Side-chain replacements in a minibinder against a protein-tyrosine-phosphatase

The target is a protein-tyrosine-phosphatase from Actinomycetaceae.

Target sequence: MTESATPAAYPGAGVVRALAERPRILVVCTGNICRSPMGEIVLRQRLREAGIDIAVASAGVSNEESGNPIYPPAQRTLTEHGYDLPDHHRAHRVTSDELENAGLILAMTTGHARAVRRLCRSLSLSLTNIHLWTEFALPEVGIAPEGVFGHGGVLSDDAGRASGRQHSSDFYYSSGEYDVPDPWGGSAREFEATLACVEAGSERLVELLRGNLPAAR

Starting binder sequence: GLSQEELKEAALKALEEALRKQTQKTLYALMEILSKIREAELLKEILKVAQEYAAKHKHSLIVVITITYLRRRVRRVEAEERRRGGGRS

In silico complex, binder last:
């Protein structure tokens, strides 16, 4: 009677559905001059190379760097590793339109995710499309089926207290295990480590999308 | 300075330490040594050891960063070897 395998929900199915509906990814960090533009640029290039038509943008949870370009050491690290920089990047605080129109919101840290949650709550927006970058970069974290704050997410009410109790500028601190390393003020090594984390997450996200989105979407 | 083979041996020791301790200090010490290796085959040997570790143990950010960085180093050094061996000047 039944002909096909019984496809179970696969890890990330919710992400694929949300992006099919709203094909826009928003990457969020603090000032939008280091981690989030690095994530945006790497992910945009990898999606383009894979033939996946999804827009990528980035923003900050703070306006402290508004108007500023990508931090020069981040620019150098990206160009040295073969990434094309945008003509003009101007840091900005995330807008309500960006939150409403994103199928996927990728927070660089647990602290960034909580700040985005606060904004989404004030706008009565769903939280189910808020995920951590490290849900993709770290296989053992896994992609939360209903977003990072929902069931199975590392920041859910049931996850206990391993979640973002503090933002760490050094991922070797206890609460930084889910956080993309912050290279600010560091040497080339810090930026290369951040880039590696960004690349790992981008690779897995692209693999998820390539494997589960129709080519013409 | 150290020969390429001596750098490989130093990198393997630094890799073991980074994988066991999983700290920023050990990661950056490893990355410093890796940046000096200019032979893709030596980097591939080190990458294989890191991948064997990852196949047997829980992944952490240190493991993910290390493997991703090593793959990138291999590609970059391979390209440099082609330029040197290809006679592009």
């Amino acid at each position: 009677m039944t002909e096909s395998a019984t496809p179970a929900a696969y890890p990330g199915a919710g992400v694929v559905r949300a992006l099919a509906e709203r094909p826009r990814i928003l990457v969020v960090c603090t000032g939008n001059i280091c981690r989030s533009p690095m994530g945006e640029i790497v992910l945009r290039q990898r999606l383009r190379e894979a033939g996946i038509d999804i827009a990528v943008a980035s923003a900050g949870v703070s306006n402290e760097e508004s108007g500023n370009p990508i931090y020069p050491p981040a620019q150098r690290t990206l160009t040295e590793h073969g990434y094309d920089l945008p003509d003009h990047h101007r840091a900005h605080r995330v807008t309500s339109d960006e939150l409403e129109n994103a199928g996927l919101i990728l927070a660089m840290t647990t602290g960034h995710a909580r700040a985005v949650r606060r904004l989404c709550r004030s706008l009565s927006l769903s939280l189910t499309n808020i995920h951590l970058w490290t849900e993709f970069a770290l296989p053992e974290v896994g992609i939360a089926p209903e977003g990072v704050f929902g069931h199975g997410g590392v920041l859910s009410d049931d996850a206990g207290r391993a979640s973002g109790r503090q933002h760490s500028s050094d991922f070797y601190y206890s609460s930084g295990e889910y956080d993309v390393p912050d290279p600010w003020g560091g040497s080339a090594r810090e930026f290369e480590a951040t880039l590696a984390c960004v690349e790992a997450g981008s690779e897995r996200l692209v693999e998820l999308l390539r494997g589960n989105l129709p080519a013409a979407r | 300075g150290l020969s390429q083979e001596e750098l490989k041996e130093a990198a393997l020791k630094a890799l073991e330490e980074a994988l066991r301790k999983q700290t920023q200090k050990t990661l950056y010490a490893l990355m410093e040594i890796l940046s000096k290796i200019r032979e893709a085959e030596l980097l591939k040997e080190i990458l294989k050891v890191a991948q064997e570790y990852a196949a047997k143990h829980k992944h952490s950010l240190i493991v993910v960063i290390t493997i991703t960085y090593l793959r990138r180093r291999v590609r970059r050094v391979e390209a440099e070897e082609r330029r040197r061996g290809g006679g592009r000047s």

Every structure and binding outcome described here comes from computational prediction, not from measurement.

1. Is the Q22I, T68K design worse at binding than the starting binder, our first template? Result: Yes, it is predicted to be far worse. Loop residue Q22 has no stable partner, and I22 only grazes target Y173. In helix 4, K68 keeps threonine's contact with target A196, reaches E199 and forms a salt bridge with E203, while binder S35 loses its hydrogen bond to target R189. This pair alone cannot tell us which replacement does the harm.

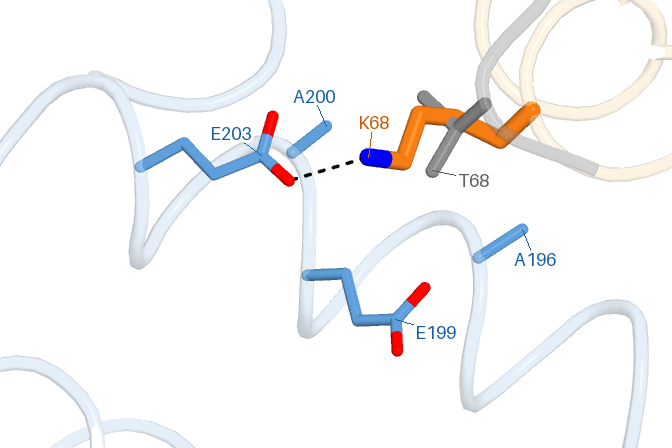
T68K, with the old side chain gray, the new one orange, and target A196, E199, A200 and E203 blue. Dashes in these pictures mark polar contacts in a single prediction; the discussion ignores those that don't recur across predictions.

2. If we swap in T68K alone, does the binder hold the target any differently? Result: Not really; predicted binding is about the same, so the template stays. K68 again pairs with target E203, and binder S35 again loses its hydrogen bond, perhaps offsetting the gain. The previous drop therefore seems to involve Q22I, alone or in combination.

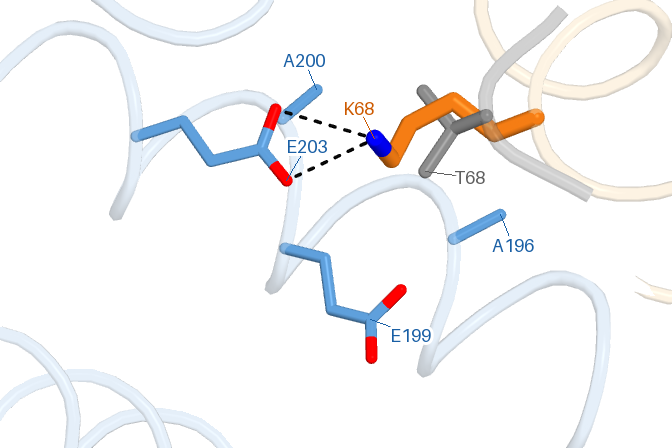
T68K beside target A196, E199, A200 and E203.

3. Is R72S worth pursuing for binding? Result: Yes, it is predicted to bind far better, and it becomes the template. In helix 4, R72 lies against target H81 and hydrogen-bonds to its backbone. Serine also bonds to H81, and binder R76 now settles against that histidine with a hydrogen bond of its own. The shorter side chain plausibly makes room for this arginine, one turn along the helix.

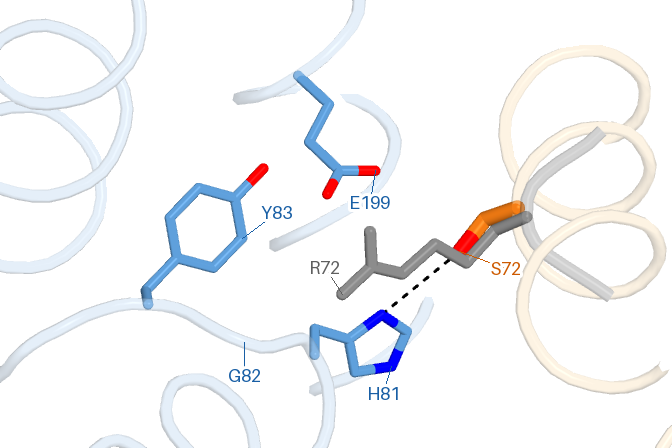
R72S with target H81, G82, Y83 and E199.

4. What does I65F do to binding strength? Result: Computed strength falls sharply. I65, in helix 4, nestles against target P181, A193, A196 and C197, a patch of small, largely nonpolar residues. With phenylalanine the binder cannot be placed reliably, so we have no new contacts to read. The ring may be too bulky.

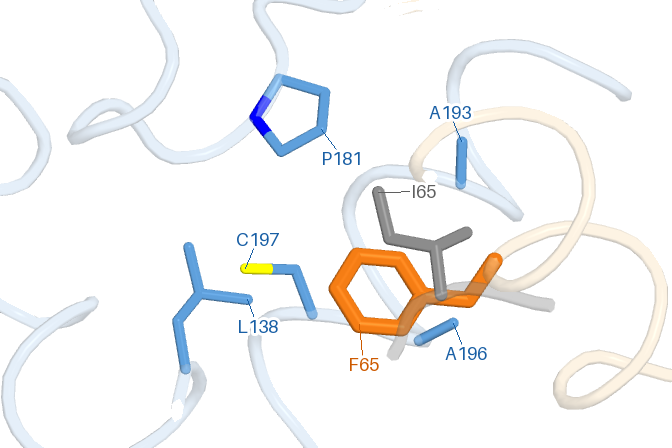
I65F among target L138, P181, A193, A196 and C197.

5. Is the I65W design worse at binding than the template? Result: Yes, far worse in the prediction. Tryptophan is larger still, and the binder's position is again uncertain. Hydrophobicity alone apparently cannot replace isoleucine's fit against the target around A193 and C197.

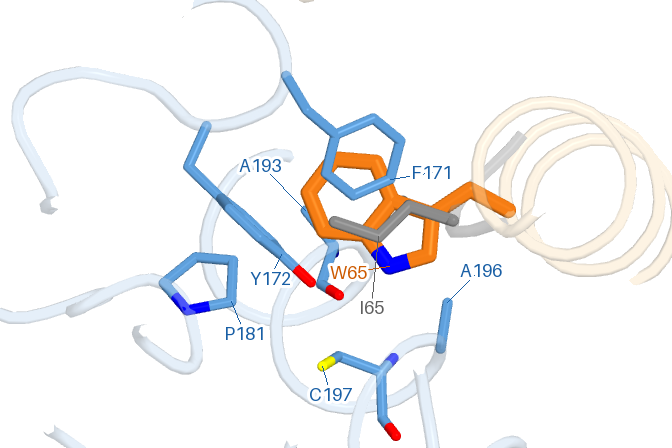
I65W with target F171, Y172, P181, A193, A196 and C197.

6. If we swap in V64F and I65T, does the binder's hold change? Result: Yes, it is predicted to lose much of its hold. In the template, V64 skims target A137, L138, P139 and A200, next to the close-fitting binder I65. The new design has no trustworthy binding arrangement. Bulk at 64, a smaller polar residue at 65, or both could be responsible.

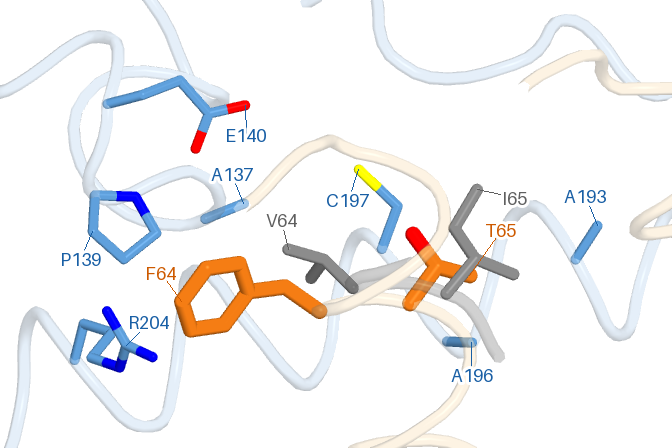
V64F and I65T with target A137, P139, E140, A193, A196, C197 and R204.

7. Is K58G worth pursuing? Result: Yes, modelled binding improves, and this design becomes the template. Loop residue K58 rests against target E140, which glycine hardly reaches. However, binder H59 now hydrogen-bonds to E140 and lies against target P139, and binder L61 meets target L138. Glycine's small size and backbone freedom may let these neighbors sit closer.

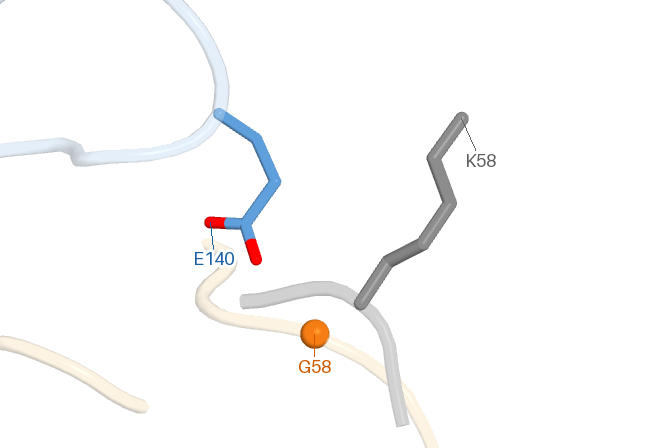
K58G beside target E140.

8. How do I65Y and Y69W together affect binding strength? Result: Predicted strength drops steeply. In the template, I65 fits against target P181, A193 and C197, while Y69, a turn further on, leans on target E192. Enlarging both leaves no dependable model of the complex. Crowding at 65 would agree with the earlier aromatic replacements, but the effect of Y69W cannot be separated.

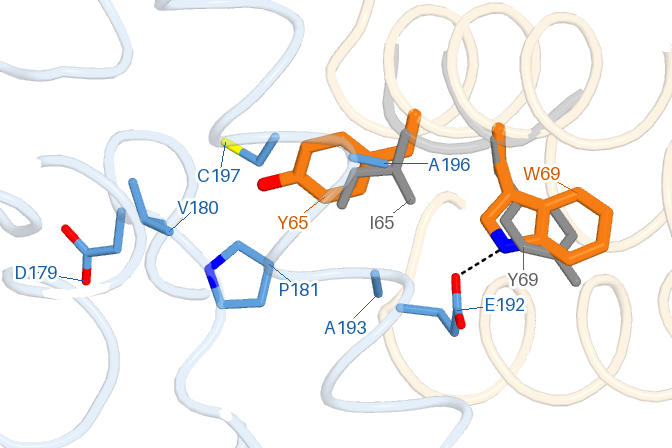
I65Y and Y69W with target D179, V180, P181, E192, A193, A196 and C197.

9. Does the Y69R, R76V design bind worse than the template? Result: Yes, it is expected to bind far worse. R69 trades tyrosine's contact with target E192 for a salt bridge, while V76 gives up arginine's hydrogen bond and packing with target H81. That loss is a plausible cause, given design 3, although neither replacement is tested alone.

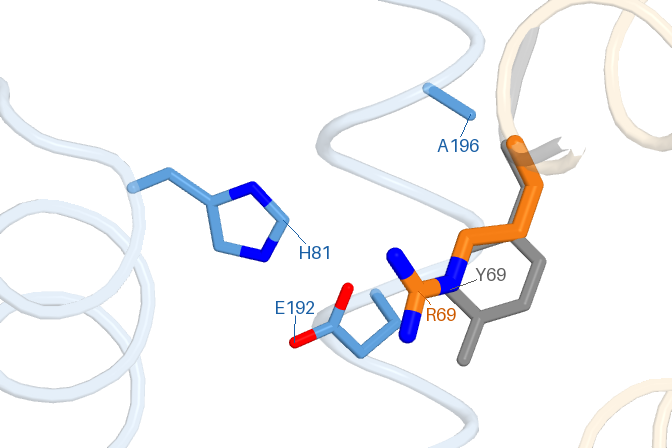
Y69R near target H81, E192 and A196.

10. If we swap in T68V, does the binder hold on any differently? Result: Not really; the computed hold is much as before, and T68 stays. Valine resembles threonine in shape and also sits against target A196, suggesting that the hydroxyl is dispensable. Binder R71 loses its salt bridge to target E203 at no evident cost.

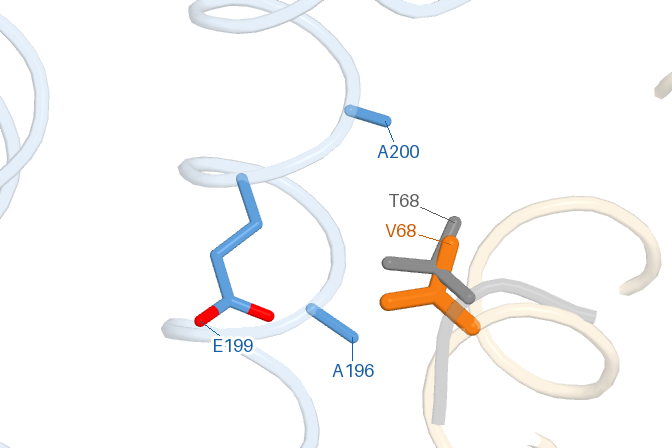
T68V beside target A196, E199 and A200.

11. Is Y28E worth pursuing for binding? Result: No, it is predicted to bind worse. Y28, in helix 2, lies along target R189 and E190. Glutamate keeps both contacts but brings a negative charge close to E190. Repulsion, perhaps with the loss of the broad ring, is the likely explanation.

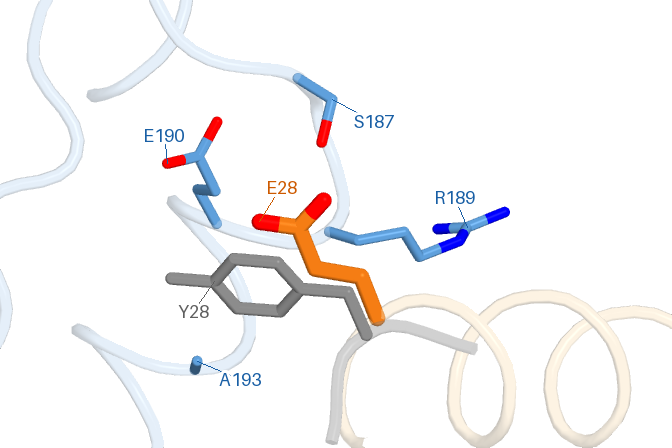
Y28E with target S187, R189, E190 and A193.

12. What is the impact of R71K on binding strength? Result: Predicted strength is essentially unaffected, and R71 stays. This helix 4 arginine forms a salt bridge with target E203, whereas lysine finds no lasting partner. As in design 10, the bridge seems to contribute little, which is common for charge pairs exposed to water.

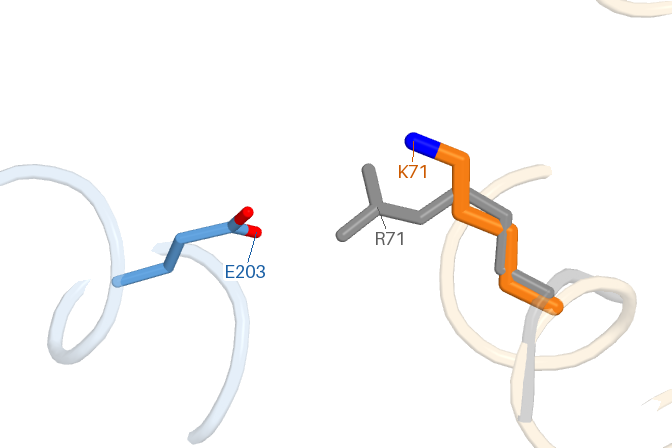
R71K near target E203.

13. Is the M31A design worse at binding than the template? Result: Yes, computed binding is far worse. From helix 2, methionine reaches target E192 and A193, while alanine only brushes target R189. Shortening the side chain probably leaves a gap against this target helix.

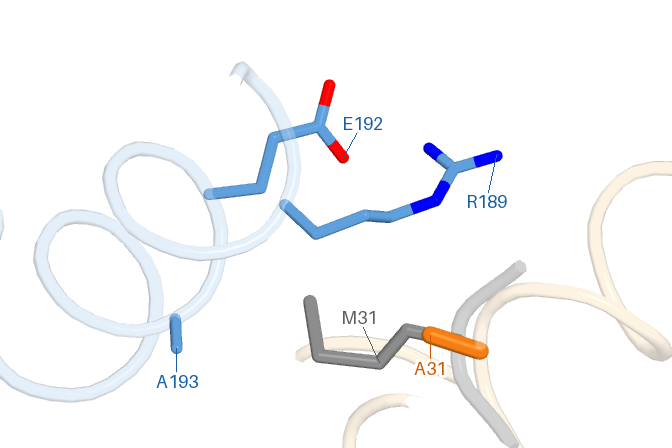
M31A with target R189, E192 and A193.

14. If we swap in L61P, does the binder's hold change? Result: Yes, the modelled hold weakens greatly. Like leucine, proline contacts target L138, and it adds Y172, but the binder shifts and its H59 loses its hydrogen bonds to target E140. Proline restricts the backbone and lacks an amide hydrogen, so it may distort helix 4 near the preceding loop.

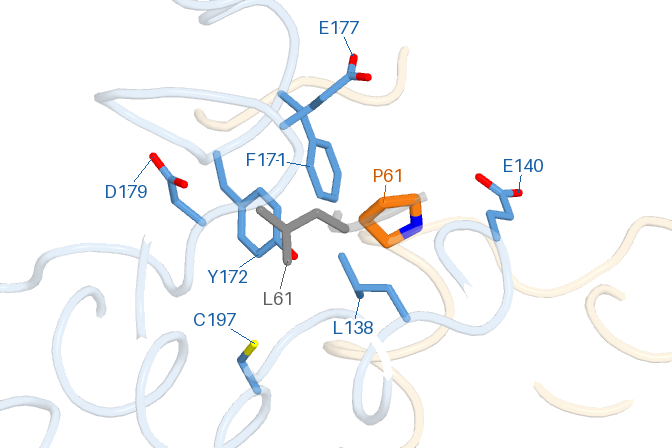
L61P among target L138, E140, F171, Y172, E177, D179 and C197.

15. Is G1H worth pursuing? Result: Not for binding, which is predicted to be about the same, so G1 stays. Neither glycine nor histidine makes a persistent target contact from the binder's N-terminus.

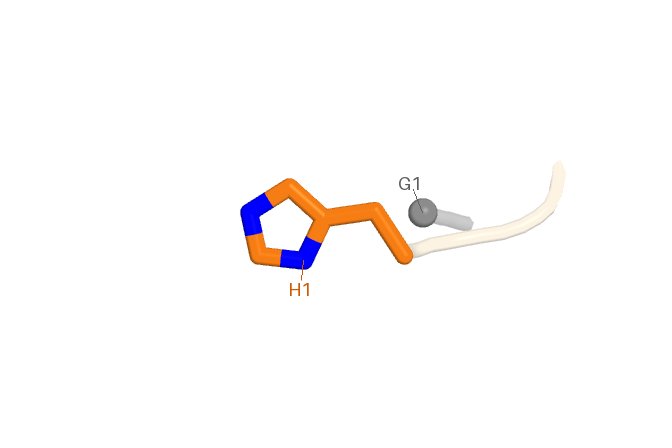
G1H, with no target residue close enough to draw.

16. What do Q24L and M31I together do to binding strength? Result: Predicted strength increases, and both helix 2 replacements enter the template. Q24 scarcely reaches target P181, whereas leucine lies against its nonpolar ring. I31 keeps methionine's contact with target A193 and exchanges E192 for R189, while binder L61 gains contact with target E177. Closer nonpolar packing may explain the gain, but we cannot credit either replacement alone.

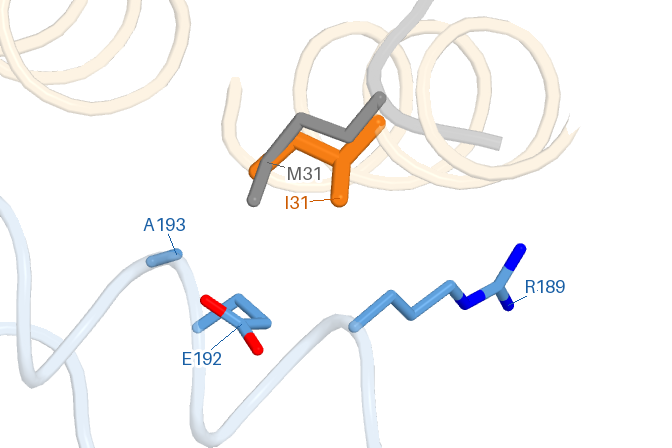
M31I with target R189, E192 and A193.

17. Does G1H make this new template worse at binding? Result: No, the two are predicted to be comparable, and the template is kept. Binder position 1 again has no lasting partner with either residue.

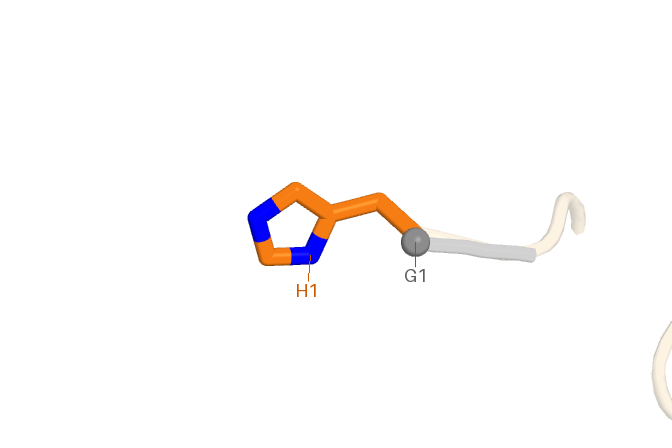
G1H, with no target residue within drawing range.

18. If we swap in E39D and H59Y, does the binder hold on any differently? Result: Not really; the expected hold is similar, and neither is kept. Loop position 39 has no stable target contact either way. Y59 retains the contact with target P139 and the backbone hydrogen bond to E140, but loses histidine's packing and side-chain bond with E140. The retained contacts may be the ones that matter more.

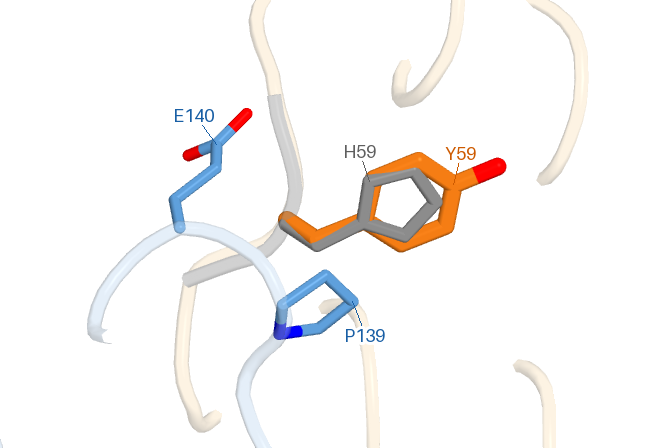
H59Y beside target P139 and E140.

The best overall is design 16, which carries Q24L, M31I, K58G and R72S and is predicted to bind far better than the start, with a confidently modelled interface.

Final binder sequence: GLSQEELKEAALKALEEALRKQTLKTLYALIEILSKIREAELLKEILKVAQEYAAKHGHSLIVVITITYLRSRVRRVEAEERRRGGGRS

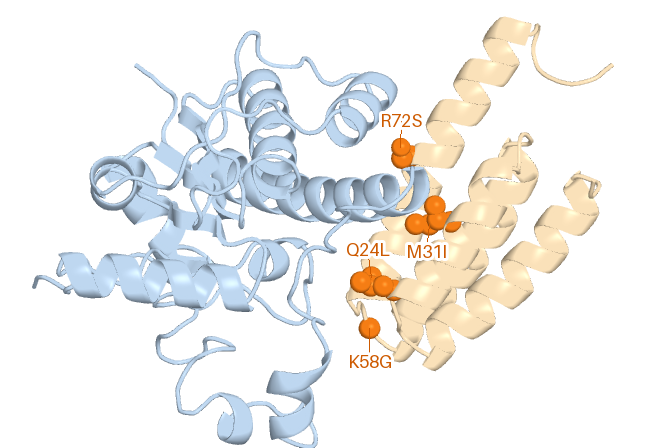
The final complex, with the target pale blue, the binder pale orange and the side chains that differ from the start as orange spheres.

What, then, does this target want from a binder? The predictions favor nonpolar side chains of the right size against target P181, A193 and C197. Isoleucine suits binder position 65, position 31 needs the reach of methionine or isoleucine, and L24 does well in combination with I31. Beside them, binder Y28 covers target R189 and E190, and binder Y69 rests on target E192.

Around that center, the predictions favor a small serine at binder position 72 with arginine at 76, both meeting target H81. In the final model, R76 also forms a salt bridge with target E192. They favor glycine at binder position 58 too, with H59, L61 and V64 lying along the target loop from L138 to E140. Binder positions 1, 68 and 71 tolerate the replacements tried, and salt bridges to target E203 bring no clear benefit.

The predictions argue against aromatic bulk at binder position 65, alanine at 31, a negative charge at 28 and proline at 61. Q22I and R76V also deserve caution, although each is seen only alongside another replacement.